User: What surface does this nanobody (VHH) cover on its target, a PurM-like C-terminal domain-containing protein from Clostridium?

Target: MASIGIKLDPSKMNNPDLDLRYIIPNKIEELTKGAVEDDGYDYSSDGTNSIIIFLSCENPKKYVNEVLNILRNEDFLNNNIYEVGVVAIDNGDGFKVIHPSNYEGEFDL

Starting binder: QVQLQESGGGLVQAGGSLRLSCAASGSITSDYSSTWYRQAPGKQREWVATMDERGFALYASSVEGRFTLSRDNAKNTVYLQMNSLKPEDTAVYYCNLFYKMVRYWGQGTQVTVSS

Predicted structure:
């Protein structure tokens, strides 16, 4: 069950290389020692052609801040994913955006 | 085990066209994604275009509408068709191919666009 989503709008990125679909979740899984796992990806249907990376874990509220720190502190193909990404968690009732804190609107898939 | 051979670069007048090829050989199947980068003298390498294993492609705004990616999976080859070339497209173009969590690089091919 996907618990965390990371949405990346290519128009806002320094390097929207599609390898990020695999590099980001692989690093997160490594640094969380398997607590947060790759759960696939999709492309958005909202006209932005955004990459949506899905992650699974037992307790997204417990791990989401660690994920945010990884996105902020690691280099991902010359992108700072924290600065450009929209991050949401799903506690069983749909994805709710938690980053950036001033985000308005829904986590559109 | 995967080797890339880039080709198709050269000298062309502004407004002209070139087609770059990136051919993969070795132990590879068609489930790779590919990315072209370029680097002009004195500048940092920049992303140009990327394409996933199913043919979905994204382009830098500076080349969108002028450059087109395509792939021939039977030959494990990716093409970058470059039309309406400008002097600012002058650079060494590098093919990158991502396969089974490994990024492979070609040696680069020079594109020079004269005014």
């Amino acid at each position: 069950m996907a618990s965390i989503g990371i949405k990346l709008d290519p128009s806002k990125m320094n390097n929207p290389d599609l390898d990020l679909r695999y590099i980001i979740p692989n690093k997160i899984e490594e640094l969380t020692k398997g607590a947060v796992e790759d759960d696939g990806y999709d492309y958005s249907s909202d006209g932005t052609n955004s990459i949506i990376i899905f992650l699974s874990c037992e307790n997204p509220k417990k791990y989401v801040n660690e994920v945010l720190n990884i996105l902020r502190n690691e280099d991902f193909l010359n992108n700072n994913i924290y600065e450009v990404g929209v991050v949401a968690i799903d506690n069983g009732d749909g994805f709710k955006v938690i980053h950036p804190s001033n985000y308005e609107g829904e986590f559109d898939l | 085990q995967v080797q890339l051979q880039e080709s198709g670069g050269g000298l062309v007048q502004a407004g002209g066209s070139l087609r770059l090829s990136c051919a993969a050989s070795g132990s590879i199947t068609s489930d790779y994604s590919s990315t072209w980068y370029r680097q002009a003298p004195g500048k940092q390498r920049e992303w140009v275009a990327t394409m996933d294993e199913r043919g979905f492609a994204l382009y830098a705004s500076s080349v969108e509408g002028r450059f087109t990616l395509s792939r021939d999976n039977a030959k494990n080859t990716v093409y970058l068709q470059m039309n309406s070339l400008k002097p600012e497209d002058t650079a060494v173009y590098y093919c990158n191919l991502f396969y089974k969590m490994v990024r492979y690089w070609g040696q680069g091919t020079q594109v020079t666009v004269s005014s």

Expert: It covers a helical patch that includes the target's Leu18, Asp19, Arg21, Tyr22 and Asn26, the preceding loop with Asp17, a strand bearing Tyr41 and Tyr43, and a loop around Asn49. The surface mixes charges with aromatic and aliphatic side chains. All structures and outcomes here are computed predictions, not measurements. Residues are numbered sequentially along each chain, without an antibody scheme, and each candidate is compared with the baseline, the best design so far.

User: In the binder's CDR2, Asp52 forms a salt bridge with target Arg21 and a hydrogen bond with target Tyr43. True or false: p.Asp52His would cost some binding.

Expert: True, a large loss is predicted, and the baseline stays. The candidate has no reliable placement on the target. Histidine is bulkier and lacks the negative charge, which probably makes it a poor neighbour for the arginine.

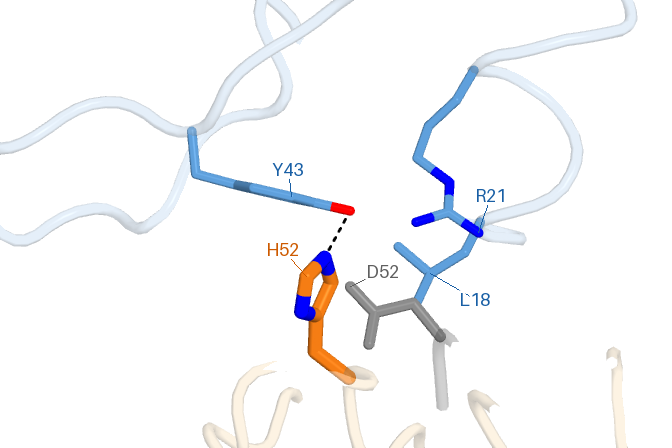
Close-up of p.Asp52His, with the old side chain in gray, the new one in orange, and target Leu18, Arg21 and Tyr43 in blue. In every panel, a dashed line is a polar contact in that particular model; the discussion ignores those that don't recur across predictions.

User: Binder Phe98, in CDR3, rests against target Asp19 and Tyr22. Explain briefly how p.Phe98Arg changes binding.

Expert: It sharply erodes predicted binding, and no trustworthy complex emerges. Although arginine could in principle pair with the aspartate, it seems unable to replace a flat, nonpolar ring here.

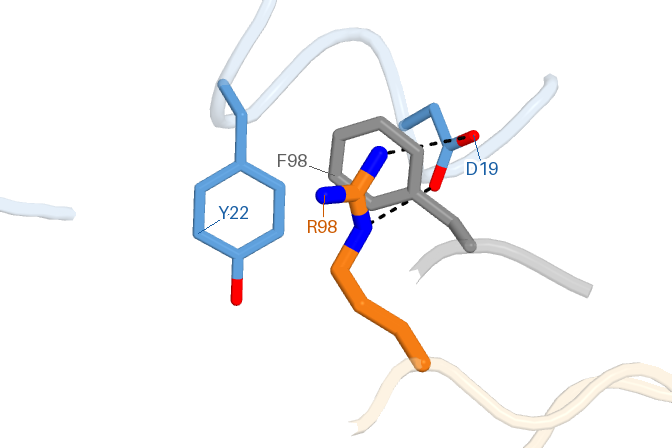
The p.Phe98Arg mutation beside target Asp19 and Tyr22.

User: Arg103 in CDR3 forms salt bridges with target Asp17 and Asp19 and touches target Leu77. If the binder carried p.Arg103Lys, would binding get stronger?

Expert: No, it is expected to stay about the same, so the baseline keeps arginine. Lysine preserves both salt bridges, which may suffice here, but leaves Leu77. Elsewhere, binder Trp47 and Asp52 gain contacts while Thr35 and Tyr37 lose some.

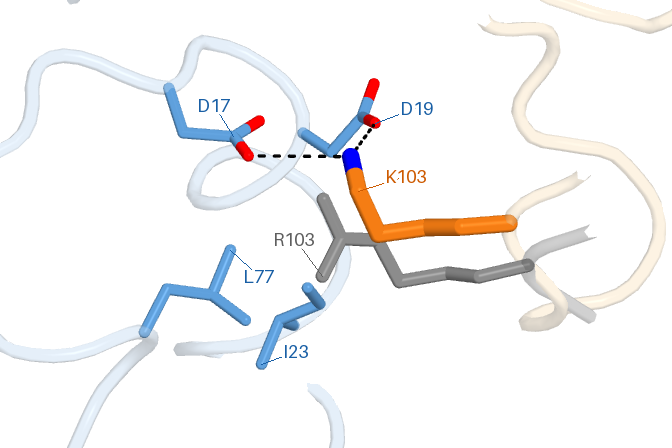
The p.Arg103Lys mutation with target Asp17, Asp19, Ile23 and Leu77.

User: Phe56 in CDR2 lies against target Tyr43 and Asn49. Is the p.Phe56Thr candidate a poorer binder than the baseline?

Expert: No, it is predicted to be a far better one, and it becomes the baseline. Threonine touches only Tyr43, and the binder shifts on the target. Binder Ser33 gives up its hydrogen bond to target Asp19 and meets Tyr22, binder Thr35 moves from target Asp17 to Leu18, and binder Tyr37 settles against Asp17. The smaller side chain may let the whole binding face seat better.

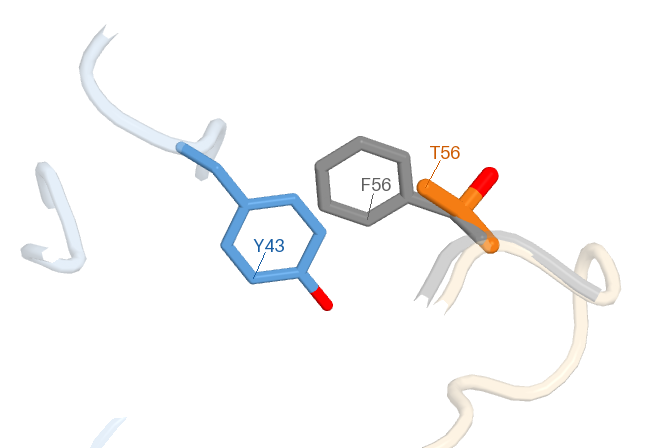
The p.Phe56Thr mutation beside target Tyr43, with the old binder laid onto the new pose.

User: Binder Phe98 now touches target Asp19, Tyr22 and Ile23. Is complex formation favoured or disfavoured by p.Phe98Asn?

Expert: Strongly disfavoured in the prediction, which leaves the binder's position uncertain. Both a small polar residue and a long charged one do badly here, suggesting that this patch of helix needs broad nonpolar cover.

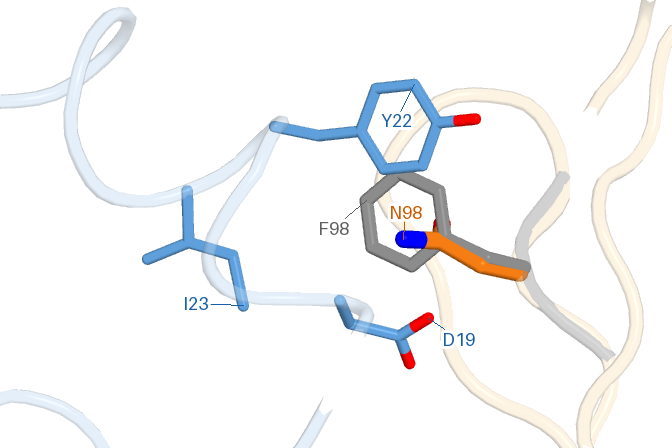
The p.Phe98Asn candidate laid onto the earlier design's pose, with target Asp19, Tyr22 and Ile23.

User: Ala57 in CDR2 has no lasting contact with the target. Tell me whether p.Ala57Ser gains or loses affinity.

Expert: It gains predicted affinity and joins Thr56 in the baseline. Serine makes no consistent target contact either, but binder Thr50 now leans on target Arg21. The hydroxyl might adjust the shape of CDR2, though the contacts do not establish that.

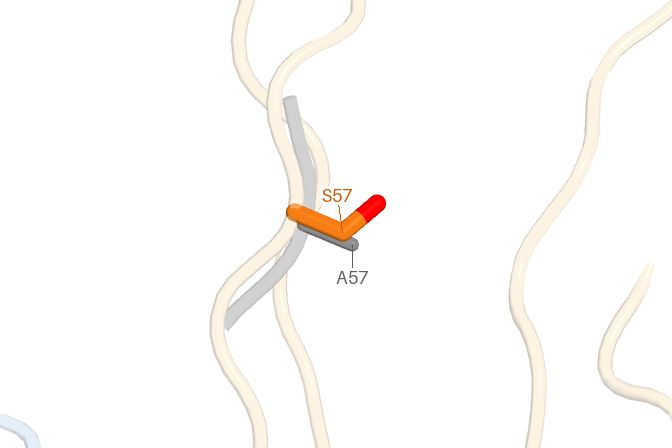
Close-up of p.Ala57Ser, with no target residue near enough to draw.

User: Tyr59 in CDR2 hydrogen-bonds through its backbone to target Asn49. True or false: p.Tyr59Trp would cost some binding.

Expert: True, much of the predicted binding is lost. The backbone bond survives, but binder Thr35 parts from target Leu18, and binder Thr50 from target Arg21. The larger ring may disturb the binder's own packing and so affect the interface indirectly.

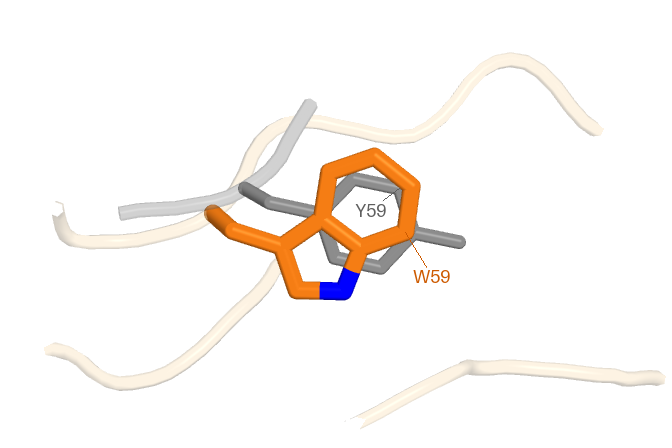
Close-up of p.Tyr59Trp, with no target residue within drawing range.

User: Binder Arg103 still pairs with target Asp17 and Asp19. How does p.Arg103Asn change binding?

Expert: It severely erodes modelled binding, leaving no dependable bound arrangement. Asparagine is neutral and short, so it probably lacks both the charge and the reach to hold two carboxylates.

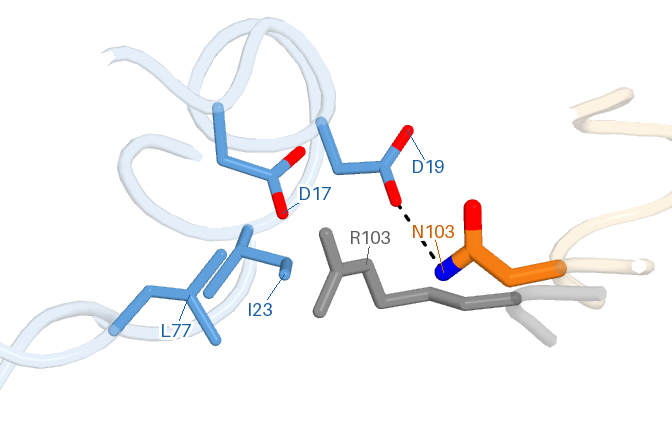
The p.Arg103Asn mutation with target Asp17, Asp19, Ile23 and Leu77.

User: Ser33 in CDR1 now hydrogen-bonds to target Arg21 and touches target Tyr22. Would binding get stronger with p.Ser33Met?

Expert: No, it is predicted to weaken greatly, and the binder cannot be placed with confidence. Methionine gives up the hydroxyl and probably needs more room than there is against the helix.

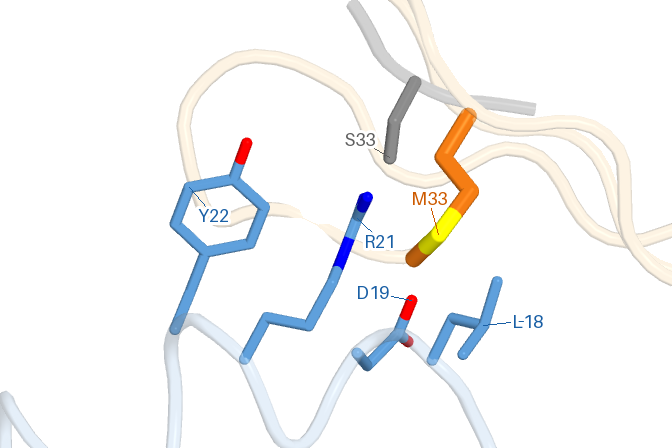
The p.Ser33Met mutation among target Leu18, Asp19, Arg21 and Tyr22.

User: Glu53 in CDR2 hydrogen-bonds to target Tyr22 and Tyr41. Is the p.Glu53Asp candidate a poorer binder than the baseline?

Expert: Yes, it is predicted to be poorer. Aspartate only grazes the two tyrosines, although binder Arg103 adds packing against target Asp19. The charge is unchanged, so the likely cause is reach: one methylene less leaves the carboxylate short of its partners.

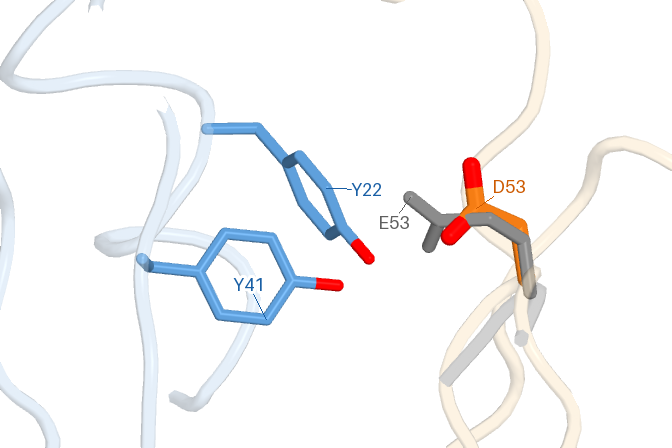
The p.Glu53Asp mutation beside target Tyr22 and Tyr41.

User: Does p.Glu53Leu, replacing that same link to both tyrosines, favour or disfavour complex formation?

Expert: It heavily disfavours the modelled complex. Leucine lies against target Tyr22 and bonds to it through its own backbone, but the link to target Tyr41 is gone. Binder Met101 gains target Ile23, while binder Ser33, Thr35 and Tyr37 all lose contacts. Together with the aspartate result, this suggests that the position needs both length and a hydrogen-bonding tip.

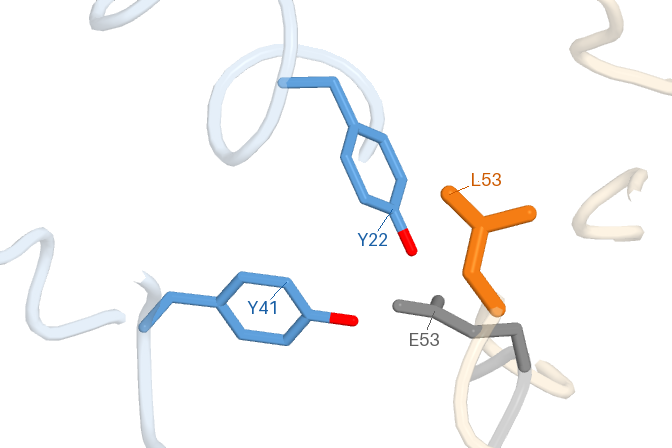
The p.Glu53Leu mutation beside target Tyr22 and Tyr41.

User: Return to binder Arg103 and its salt bridges to target Asp17 and Asp19. Tell me whether p.Arg103Lys gains or loses affinity on the present baseline.

Expert: It loses a great deal of predicted affinity. Lysine keeps both bridges and touches target Leu77, and binder Ser33, Leu58 and Met101 gain contacts. However, binder Thr35 and Tyr37 let go of target Leu18, and Tyr37 stops packing against target Asp17. The same mutation is neutral in the starting design, so the shifted interface may depend more on arginine's longer reach and broad charged head.

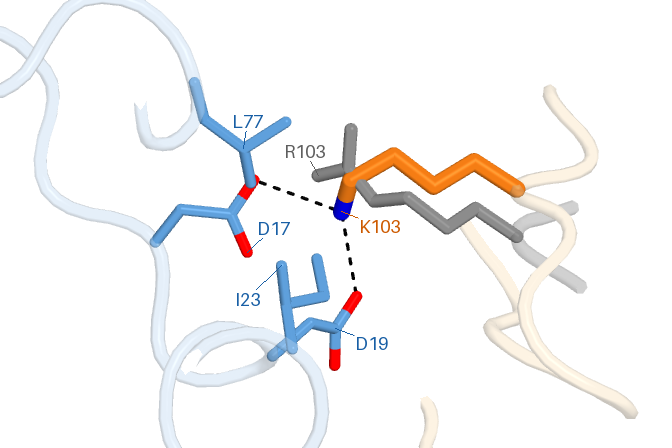
The p.Arg103Lys mutation near target Asp17, Asp19, Ile23 and Leu77.

User: Thr35 in CDR1 sits against target Leu18. True or false: p.Thr35Arg would cost some binding.

Expert: True, the computed loss is large, with no convincing bound structure. Target aspartates lie nearby, but a long, charged side chain probably cannot fit where threonine meets the leucine.

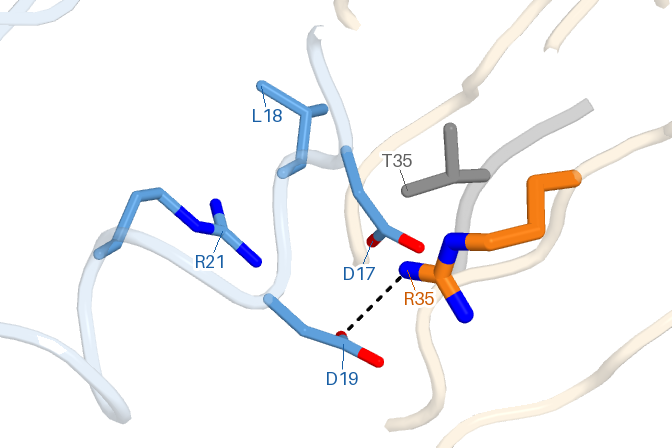
The p.Thr35Arg mutation among target Asp17, Leu18, Asp19 and Arg21.

User: Met101 in CDR3 rests on target Asn26. Explain briefly how p.Met101Asp changes binding.

Expert: It greatly erodes predicted binding. Aspartate finds no stable partner. Binder Trp47 and Leu58 gain contacts, but binder Ser33 loses target Tyr22, and binder Thr35 and Tyr37 lose target Leu18. Lost packing may be responsible, perhaps along with an added negative charge facing an acidic target.

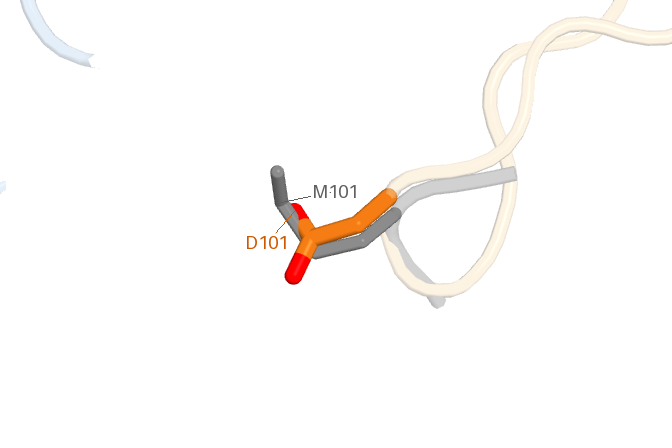
The p.Met101Asp mutation, with the old binder laid onto the new pose and no target residue close enough to show.

User: If the binder carried p.Arg103His, replacing the arginine that bridges target Asp17 and Asp19, would binding get stronger?

Expert: No, it is expected to be much weaker, and the geometry of the complex is unresolved. Histidine is shorter and mostly uncharged at neutral pH, so it probably shares asparagine's shortcomings.

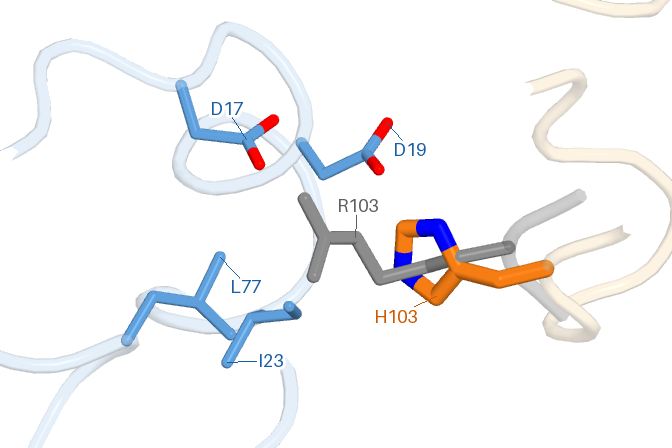
The p.Arg103His mutation with target Asp17, Asp19, Ile23 and Leu77.

User: Binder Thr56 touches target Tyr43. Is the p.Thr56Ile candidate a poorer binder than the baseline?

Expert: Yes, far poorer in the prediction. Isoleucine still meets Tyr43, while binder Thr50 loses its packing against target Arg21, a small change that hardly explains so large a drop. Since threonine outperforms both phenylalanine and isoleucine, small size, polarity or both may matter here.

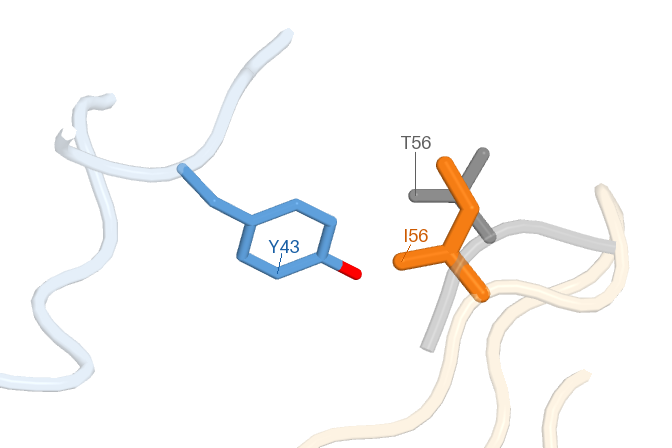
The p.Thr56Ile mutation beside target Tyr43.

User: Which design comes out best overall?

Expert: The one carrying p.Phe56Thr and p.Ala57Ser. It is predicted to bind far better than the starting nanobody, and its interface is modelled with confidence.

Final binder: QVQLQESGGGLVQAGGSLRLSCAASGSITSDYSSTWYRQAPGKQREWVATMDERGTSLYASSVEGRFTLSRDNAKNTVYLQMNSLKPEDTAVYYCNLFYKMVRYWGQGTQVTVSS

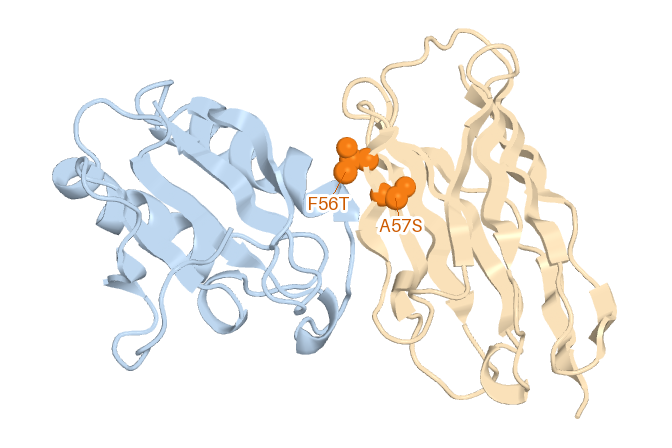
The whole final complex, with the target in pale blue, the binder in pale orange, and the side chains that differ from the start as orange spheres.

User: What does this target want from a binder?

Expert: In CDR3, the predictions favour arginine at 103 to span target Asp17 and Asp19, a nonpolar ring at 98 against target Asp19 and Tyr22, and methionine over aspartate at 101, by target Asn26. In CDR1, they favour the small hydroxyl-bearing Ser33 and Thr35 against the target's helix.

In CDR2, they favour Asp52 by the target's strand tyrosines, glutamate's full length at 53 to reach target Tyr22 and Tyr41, and a small polar threonine at 56 against target Tyr43. Ser57 and the side chain of Tyr59 appear to help the binder indirectly. Binder Tyr37, Trp47 and Thr50 also gather around target Leu18, though no mutation tests them.

The predictions argue against extra bulk at binder positions 33, 35, 56 and 59, polar replacements at 98, and removing the charge at 52, 53 or 103. Even a swap that keeps the charge deserves caution, because a mutation tolerated in one design can be costly once the binder sits differently.